A nanobody against the BrnT toxin, step by step

Our target is BrnT, the toxin component of a type II toxin-antitoxin system, from Thermodesulfobacteriota.

The target sequence is: MDIWHTLNGFDFVWDEKKARKNLISHNISFEEACEVFFDPFYKLEDASRHGEERRGLIGYSESGRMLYVVSVEKGDEAWRIVSARKAVKKERRQYEEENDFV

The binder, a nanobody, starts as: QVQLQESGGGLVQPGGSLRLSCAASGLGNRKYGGGWFRQAPGKEREFVAMIMSSGSYTDYADSVKGRFTISRDNGKNTVYLQMDSLKPEDTAVYYCAARVLTPSLYDYESGKLSWGQGTQVTVSS

Predicted starting complex, target first:
């Protein structure tokens, strides 16, 4: 079942079953994962696999956790959250060393 | 079209204080988090501080933690950087930055920052 969530005027959607699994496995809600989209310095990377276009976001939630969030753009309407976990050391380095966007 | 203007830079002695301001225009009704980067001569631009759009979370580079404080003025589209206990190694051009989100499938602009022109901070005796 799709759950819809609006944050700062943007719409997000996710599968309820995946969100529960993610909360159990990683202790991260998809509501928190949405907050990473509003870290002004988030890092984007390609997370596509098996022909499905996916984006990985590295950035902070409002509670100060650095997360890795996998998402898919849902046309021009919304972002679909696929998974969220804590960032690992490599990803934290990417955030800190590659924030100089000229 | 977002436009950012820094102010508050200048010359100060070691141990002194400065307050930088970043005024944003062209946001319409949108709110953005923002932050500061700095670039010393011959060095790469480096992260200094960030604040989430809600103001609930901030982060700092280790080199400035405990000396610098980032804040924002709710409703005035302005982000501030209070710099205390300044050291010669803080000498740099300070740039404010903000990100504009758009809900687009091929939106390279979601990966781009808007940058100000920079304000010089010089810490010298």
């Amino acid at each position: 079942m799709d759950i819809w969530h609006t944050l700062n005027g943007f719409d997000f959607v996710w599968d309820e079953k995946k969100a529960r699994k993610n909360l159990i496995s990683h202790n991260i809600s998809f509501e928190e994962a949405c907050e990473v989209f509003f870290d002004p310095f988030y890092k984007l990377e390609d997370a596509s696999r098996h022909g499905e276009e996916r984006r990985g976001l590295i950035g902070y939630s409002e509670s100060g956790r650095m997360l890795y969030v996998v998402s898919v753009e849902k046309g021009d309407e919304a972002w679909r959250i696929v998974s969220a976990r804590k960032a690992v050391k490599k990803e934290r380095r990417q955030y800190e060393e590659e924030n100089d966007f000229v | 079209q977002v436009q950012l203007q820094e102010s508050g830079g200048g010359l100060v002695q070691p141990g002194g204080s400065l307050r930088l301001s970043c005024a944003a225009s062209g946001l319409g009704n949108r709110k953005y988090g923002g932050g500061w980067f700095r670039q010393a001569p011959g060095k790469e631009r480096e992260f200094v501080a960030m604040i989430m759009s809600s103001g609930s979370y901030t982060d700092y580079a280790d080199s400035v933690k405990g000396r610098f404080t980032i804040s924002r003025d709710n409703g005035k589209n302005t982000v501030y950087l209070q710099m205390d206990s300044l050291k010669p190694e803080d000498t740099a051009v300070y740039y404010c930055a903000a990100r504009v989100l758009t809900p687009s499938l091929y939106d390279y602009e979601s990966g781009k920052l808007s940058w100000g022109q920079g304000t010089q901070v010089t810490v010298s005796s």

The site combines strands, loops and a piece of helix, with aromatic side chains among many acidic ones. We number both chains sequentially, without an antibody scheme. Every structure here is a computer model, and every effect on binding is predicted from those models rather than measured. The starting design, our first running best, has no reliable pose on the target.

We begin with E to F at position 109, in the binder's CDR3, which is expected to make little difference. Trading a charge for a ring leaves the pose uncertain, so we keep the starting design.

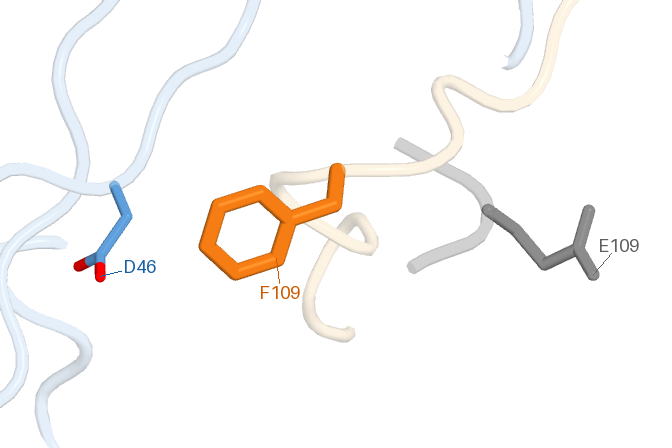
E to F at 109 near target D46, with the old binder laid onto the new pose, the old side chain gray, the new orange and target residues blue. These views use one predicted model apiece and draw its polar contacts as dashes; the discussion ignores those that don't recur across predictions.

Step two pairs M to Q at position 52, in CDR2, with T to Y at position 102, in CDR3. This is expected to hurt, and we drop it. Neither design docks convincingly, so contacts cannot tell us why.

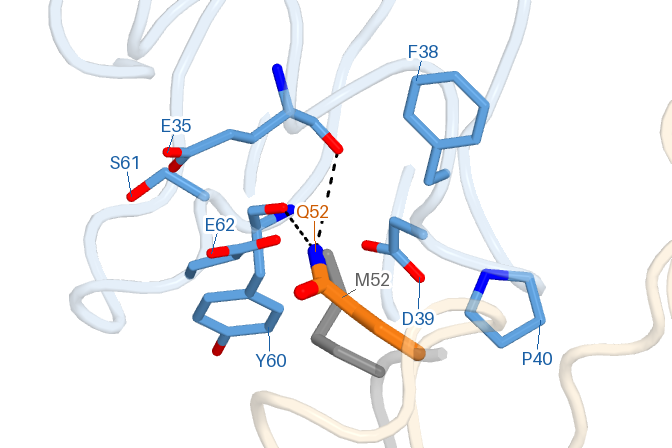
M to Q at 52, with target F38, D39, P40 and Y60 to E62.

Next come S to Y at position 54, in CDR2, and A to I at position 97, in CDR3. Expected binding hardly moves. The extra bulk brings no dependable pose, and the running best stands.

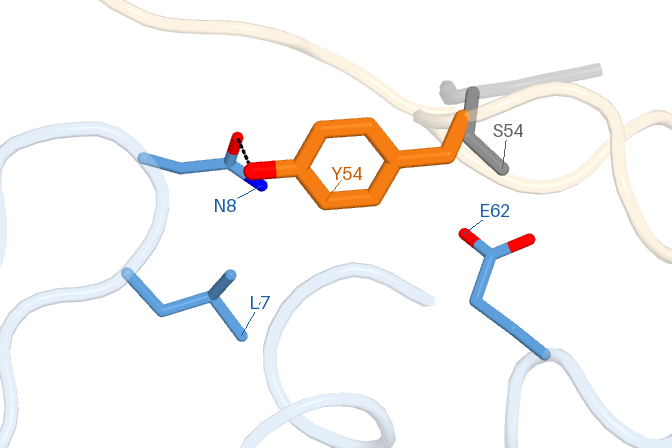
S to Y at 54, with target L7, N8 and E62.

Step four takes S to G at position 53 and Y to S at position 57, in CDR2, and R to K at position 99, in CDR3. The set is expected to hurt and is discarded, again without a trustworthy interface to interpret.

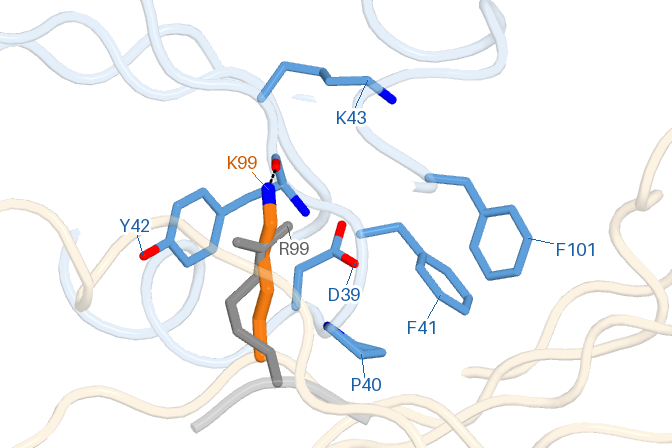
R to K at 99, with target D39 to K43 and F101.

Now we try Y to F at position 57, Y to S at position 106, and E to F at position 109. These are expected to help, and they become the running best. A confident pose appears: the binder's F57 rests against target Y60 and G64, its S106 hydrogen bonds to target D76, and its F109 settles among target F37, Y42, L57 and W79. Such hydrophobic surroundings should suit a ring better than a carboxylate. But that substitution alone did little in step one, so we cannot give it sole credit.

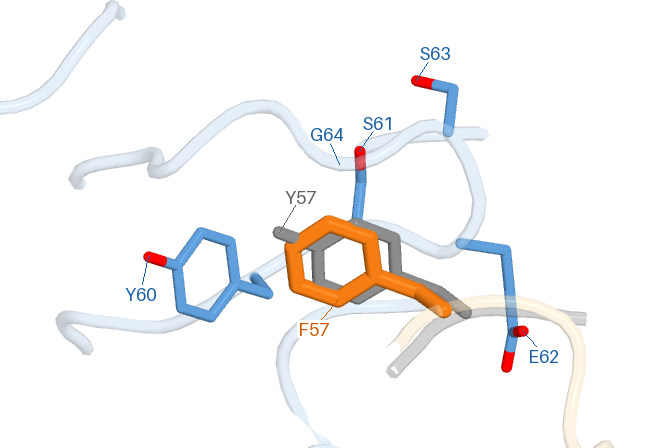
Y to F at 57, with target Y60 to G64.

Step six is G to L at position 34, in CDR1, with M to Y at position 50, in CDR2. It is expected to hurt badly, and we reject it. The glycine grazed target P40 and F41, and the methionine packed against them; now the pose is unreliable. Enlarging both probably overcrowds that spot.

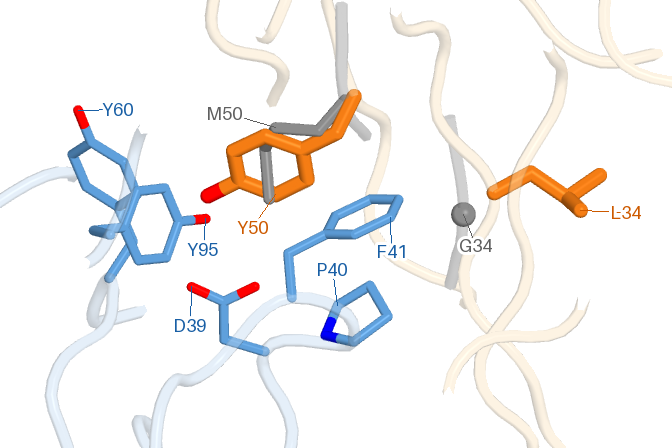
M to Y at 50 and G to L at 34, with target D39 to F41, Y60 and Y95.

Then comes L to Y at position 105, in CDR3, which is expected to help and is carried forward. Leucine lay against target F10, A78 and W79. Tyrosine keeps those, reaches target D76 and E77, and hydrogen bonds to the target backbone at D11 and E77, while its own backbone bonds to D76. Nearby, the binder's S106 now uses its backbone to bond to target E73 and D76, and its Y108 gains target F10. This substitution stands alone, so the credit is clear. The likely reason is that tyrosine offers both a ring for the hydrophobic surface and a hydroxyl for its polar rim.

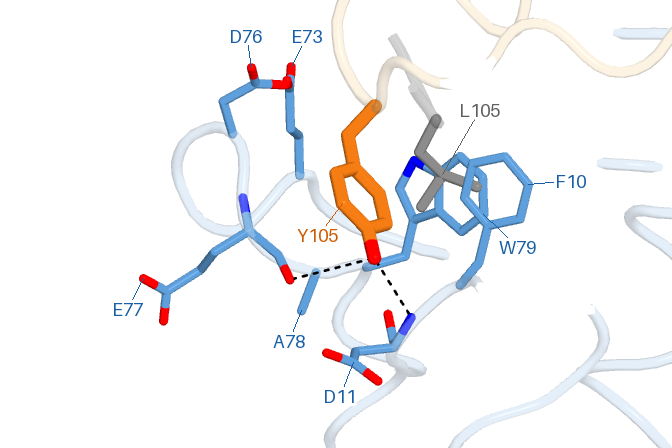
L to Y at 105, with target F10, D11, E73 and D76 to W79.

Step eight combines S to N at position 54, Y to M at position 105, and F to Y at position 109. We expect it to hurt, and leave it behind. Asparagine preserves serine's hydrogen bond to target E62. Methionine, though, gives up target F10 and the tyrosine's hydrogen bonds, and the new Y109 loses target F37, Y42 and L57 while meeting E73. Its hydroxyl may sit poorly among hydrophobic neighbours, but either CDR3 change could be responsible.

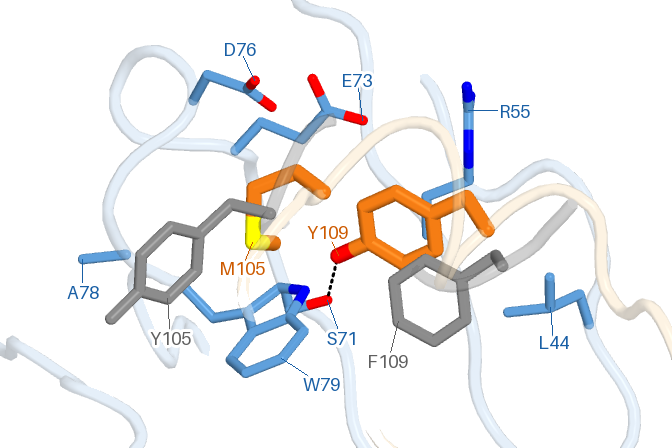
Y to M at 105 and F to Y at 109, with target L44, R55, E73 and W79.

In step nine, Y to F at position 108 and F to A at position 109 are expected to hurt, so neither stays. Without its hydroxyl, binder residue 108 loses the hydrogen bond to the backbone of target F37, though it bonds to target Y42 through its own backbone. Alanine only brushes target L44, R55 and W79, presumably leaving empty the space the ring filled.

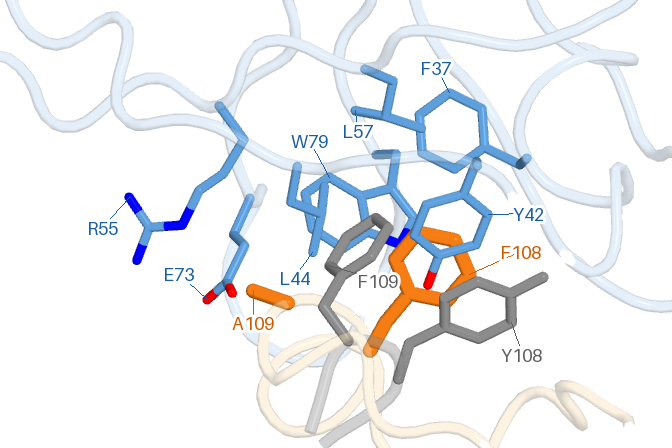
Y to F at 108 and F to A at 109, with target F37, Y42, L44, L57 and W79.

We turn to G to K at position 33, in CDR1, and S to H at position 106. These are expected to hurt severely and are dropped. The glycine sat lightly against target P40, and the serine's backbone bonded to target E73 and D76. With larger residues the model finds no reliable pose, perhaps for lack of room.

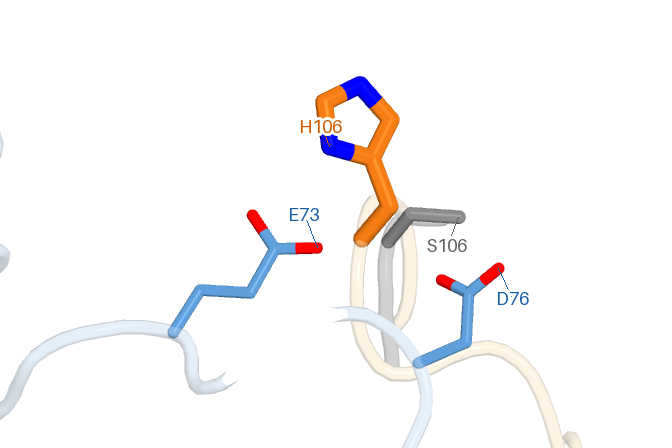
S to H at 106, with target E73 and D76.

Step eleven makes L to S at position 101 and L to D at position 113, both in CDR3. This is expected to hurt, and the running best holds. The leucines covered target F38 and F41 respectively, whereas their polar replacements make no lasting contact. The pose shifts, and the binder's R99 loses its hydrogen bond to the backbone of target P40. Those target rings seem to prefer hydrophobic partners.

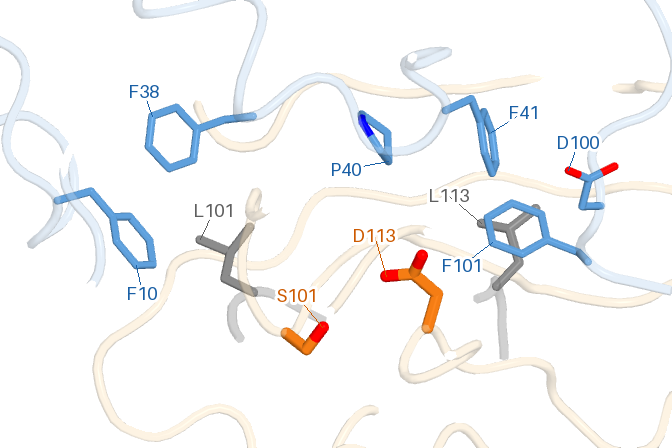
L to D at 113 and L to S at 101, with target F38, P40 and F41.

Next, S to K at position 56, in CDR2, joins Y to W at position 105 and Y to W at position 108. The combination is expected to hurt and is set aside. Lysine loses serine's hydrogen bond to target E62, despite its complementary charge. The binder's W105 moves to target R55 and E73, its W108 lies on target F37 and L44, and both abandon target F10 and W79. Larger rings apparently cannot reproduce the tyrosines' fit.

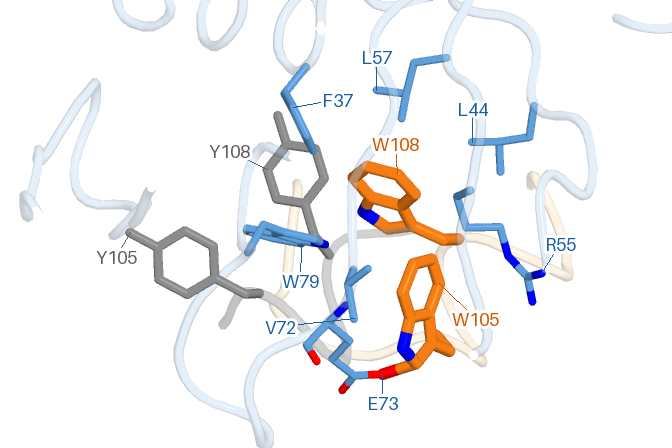
Y to W at 105 and 108, with the old binder laid onto the new pose, beside target F37, L44, R55, E73 and W79.

Step thirteen brings L to F at position 101 and G to S at position 111, in CDR3. The pair is expected to help, giving a new running best. Phenylalanine keeps target F38 and adds P40, the serine lightly touches target Y42 where glycine had no steady partner, and the binder's Y108 now packs against target F37. Broader hydrophobic coverage is a plausible reason, though we cannot separate the substitutions.

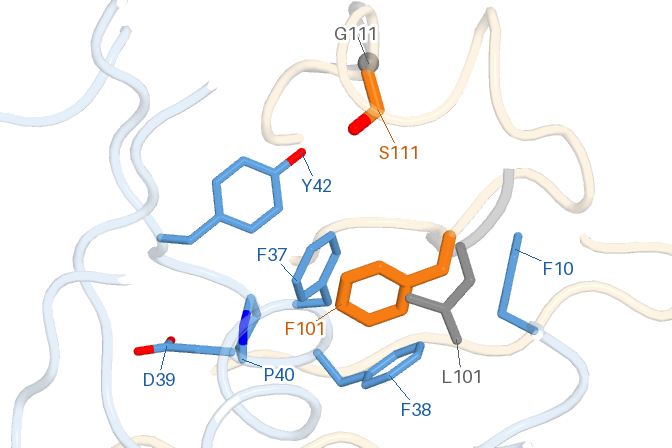
L to F at 101 and G to S at 111, with target F38, P40 and Y42.

Now take G to N at position 35, in CDR1, Y to F at position 105, and S to N at position 106. They are expected to hurt a great deal, and none is kept. The pose becomes uncertain. We have enlarged a glycine beside target F41, removed the hydroxyl that probably bonded to the target backbone, and altered the residue holding target E73; any of these could matter.

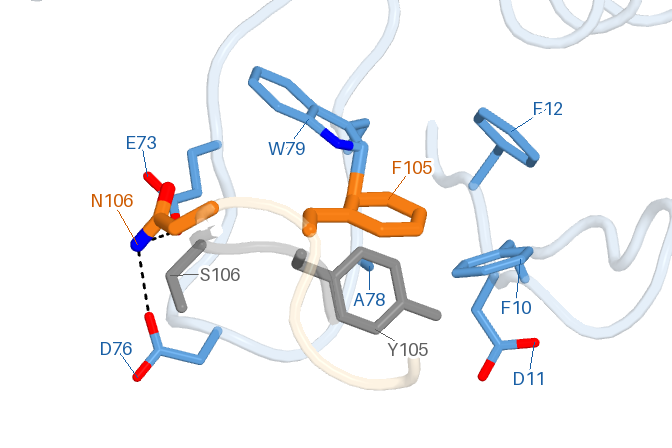
Y to F at 105 and S to N at 106, with target F10, D11, E73, D76 and W79.

Step fifteen stays in CDR2, with I to M at position 51, S to R at position 53, and F to I at position 57. We expect essentially no change, and retain the running best. Methionine grazes target P40 as isoleucine did, arginine only skims target N8 and F38, and the new I57 trades target Y60 for S63. This edge of the interface appears tolerant.

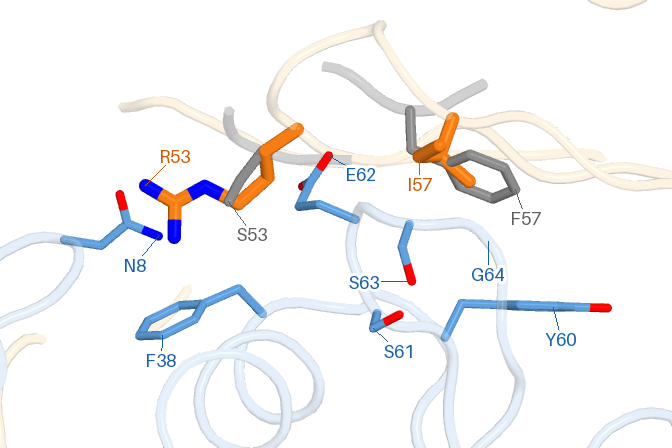
F to I at 57 and S to R at 53, with target N8, F38 and Y60 to G64.

Then we make R to M at position 99, Y to W at position 105, and L to Y at position 113. The set is expected to hurt heavily and is rejected. No reliable pose remains. Arginine had packed against target P40 and Y42 and bonded to the P40 backbone, a role methionine is poorly equipped for. The larger rings also replace residues seated on target W79 and F41, so the blame is unresolved.

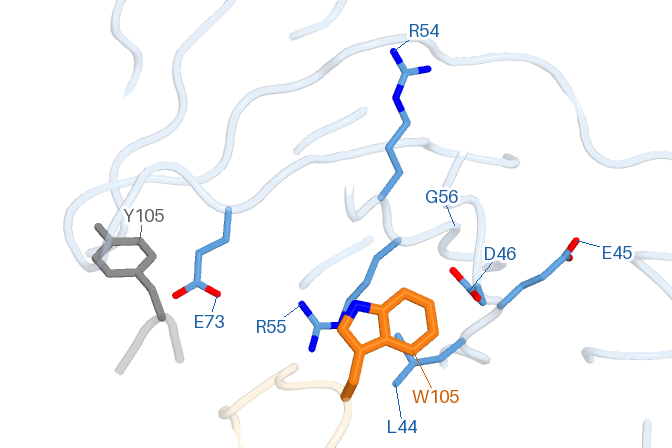
Y to W at 105, with the variant laid onto the earlier design's pose, beside target L44 to D46, R55 and E73.

Step seventeen is G to A at position 34 with T to S at position 102. These are expected to help, and we adopt them. Alanine still just touches target P40 and F41, and serine, like threonine, just touches target F10. Elsewhere the binder's M52 gains target Y60, while its F101 loses target P40 and its Y108 stops packing on target F37. The contacts do not really explain this improvement.

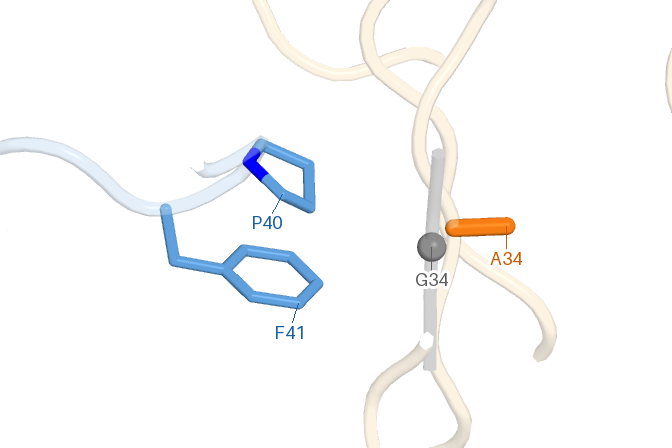
G to A at 34, with target P40 and F41.

Next, V to G at position 100 and K to E at position 112, both in CDR3, are expected to hurt, and we pass on them. Neither position holds a steady target contact before or after. The effect may be indirect: glycine could loosen the loop, and glutamate adds negative charge near an acidic target. The binder's M50 does lose target P40, and its L113 loses target N99.

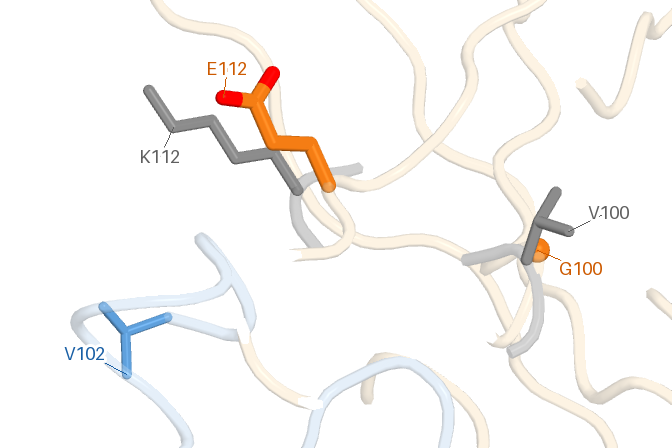
K to E at 112 and V to G at 100, with target V102.

Step nineteen pairs S to T at position 54 with Y to E at position 108. It is expected to hurt sharply, so the running best is unchanged. Threonine touches target E62 without serine's hydrogen bond. Glutamate loses the tyrosine's packing on target F10 and W79 and its bond to the backbone of target F37. A charge facing that aromatic surface is the likelier culprit, though it is not tested alone.

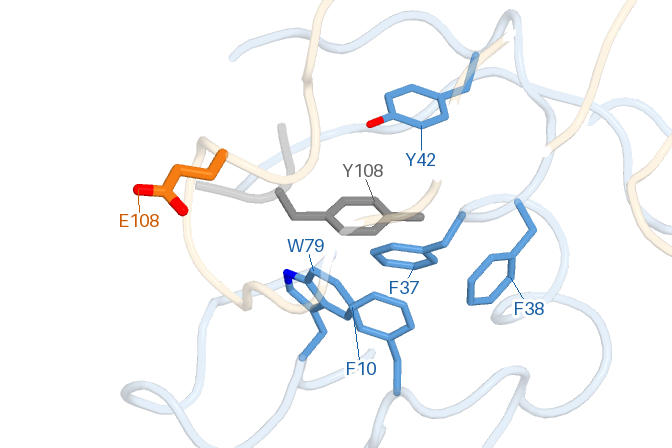
Y to E at 108, with target F10, F37, F38, Y42 and W79.

The overall best is therefore the design from step seventeen, with a confident modelled interface and far better predicted binding than the start. It carries A34, F57, F101, S102, Y105, S106, F109 and S111.

Its sequence is: QVQLQESGGGLVQPGGSLRLSCAASGLGNRKYGAGWFRQAPGKEREFVAMIMSSGSFTDYADSVKGRFTISRDNGKNTVYLQMDSLKPEDTAVYYCAARVFSPSYSDYFSSKLSWGQGTQVTVSS

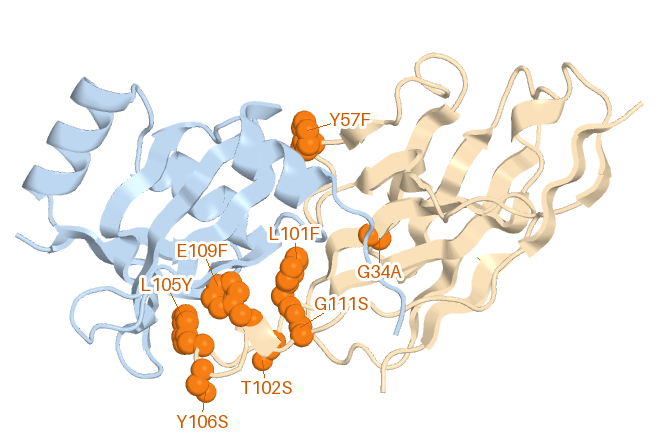
The final complex, with the target pale blue, the binder pale orange, and side chains that differ from the start as orange spheres.

So what does this target want? The predictions favor an aromatic CDR3 gathered around target W79. Binder positions 105 and 108 do best as tyrosines, packing on target F10 and W79 while hydrogen bonding to the target backbone, and position 109 does best as phenylalanine, among target F37, Y42, L44 and L57. They also favor hydrophobic residues at binder positions 50, 101 and 113, covering target F38, P40 and F41, arginine at 99 for the backbone of target P40, and serines at 54 and 56 for target E62.

The predictions disfavor large side chains at binder positions 33 to 35 and 106, tryptophan in place of those tyrosines, and acidic residues facing the target's rings. Most of these lessons come from grouped substitutions; the cleanest is the predicted gain from tyrosine at position 105.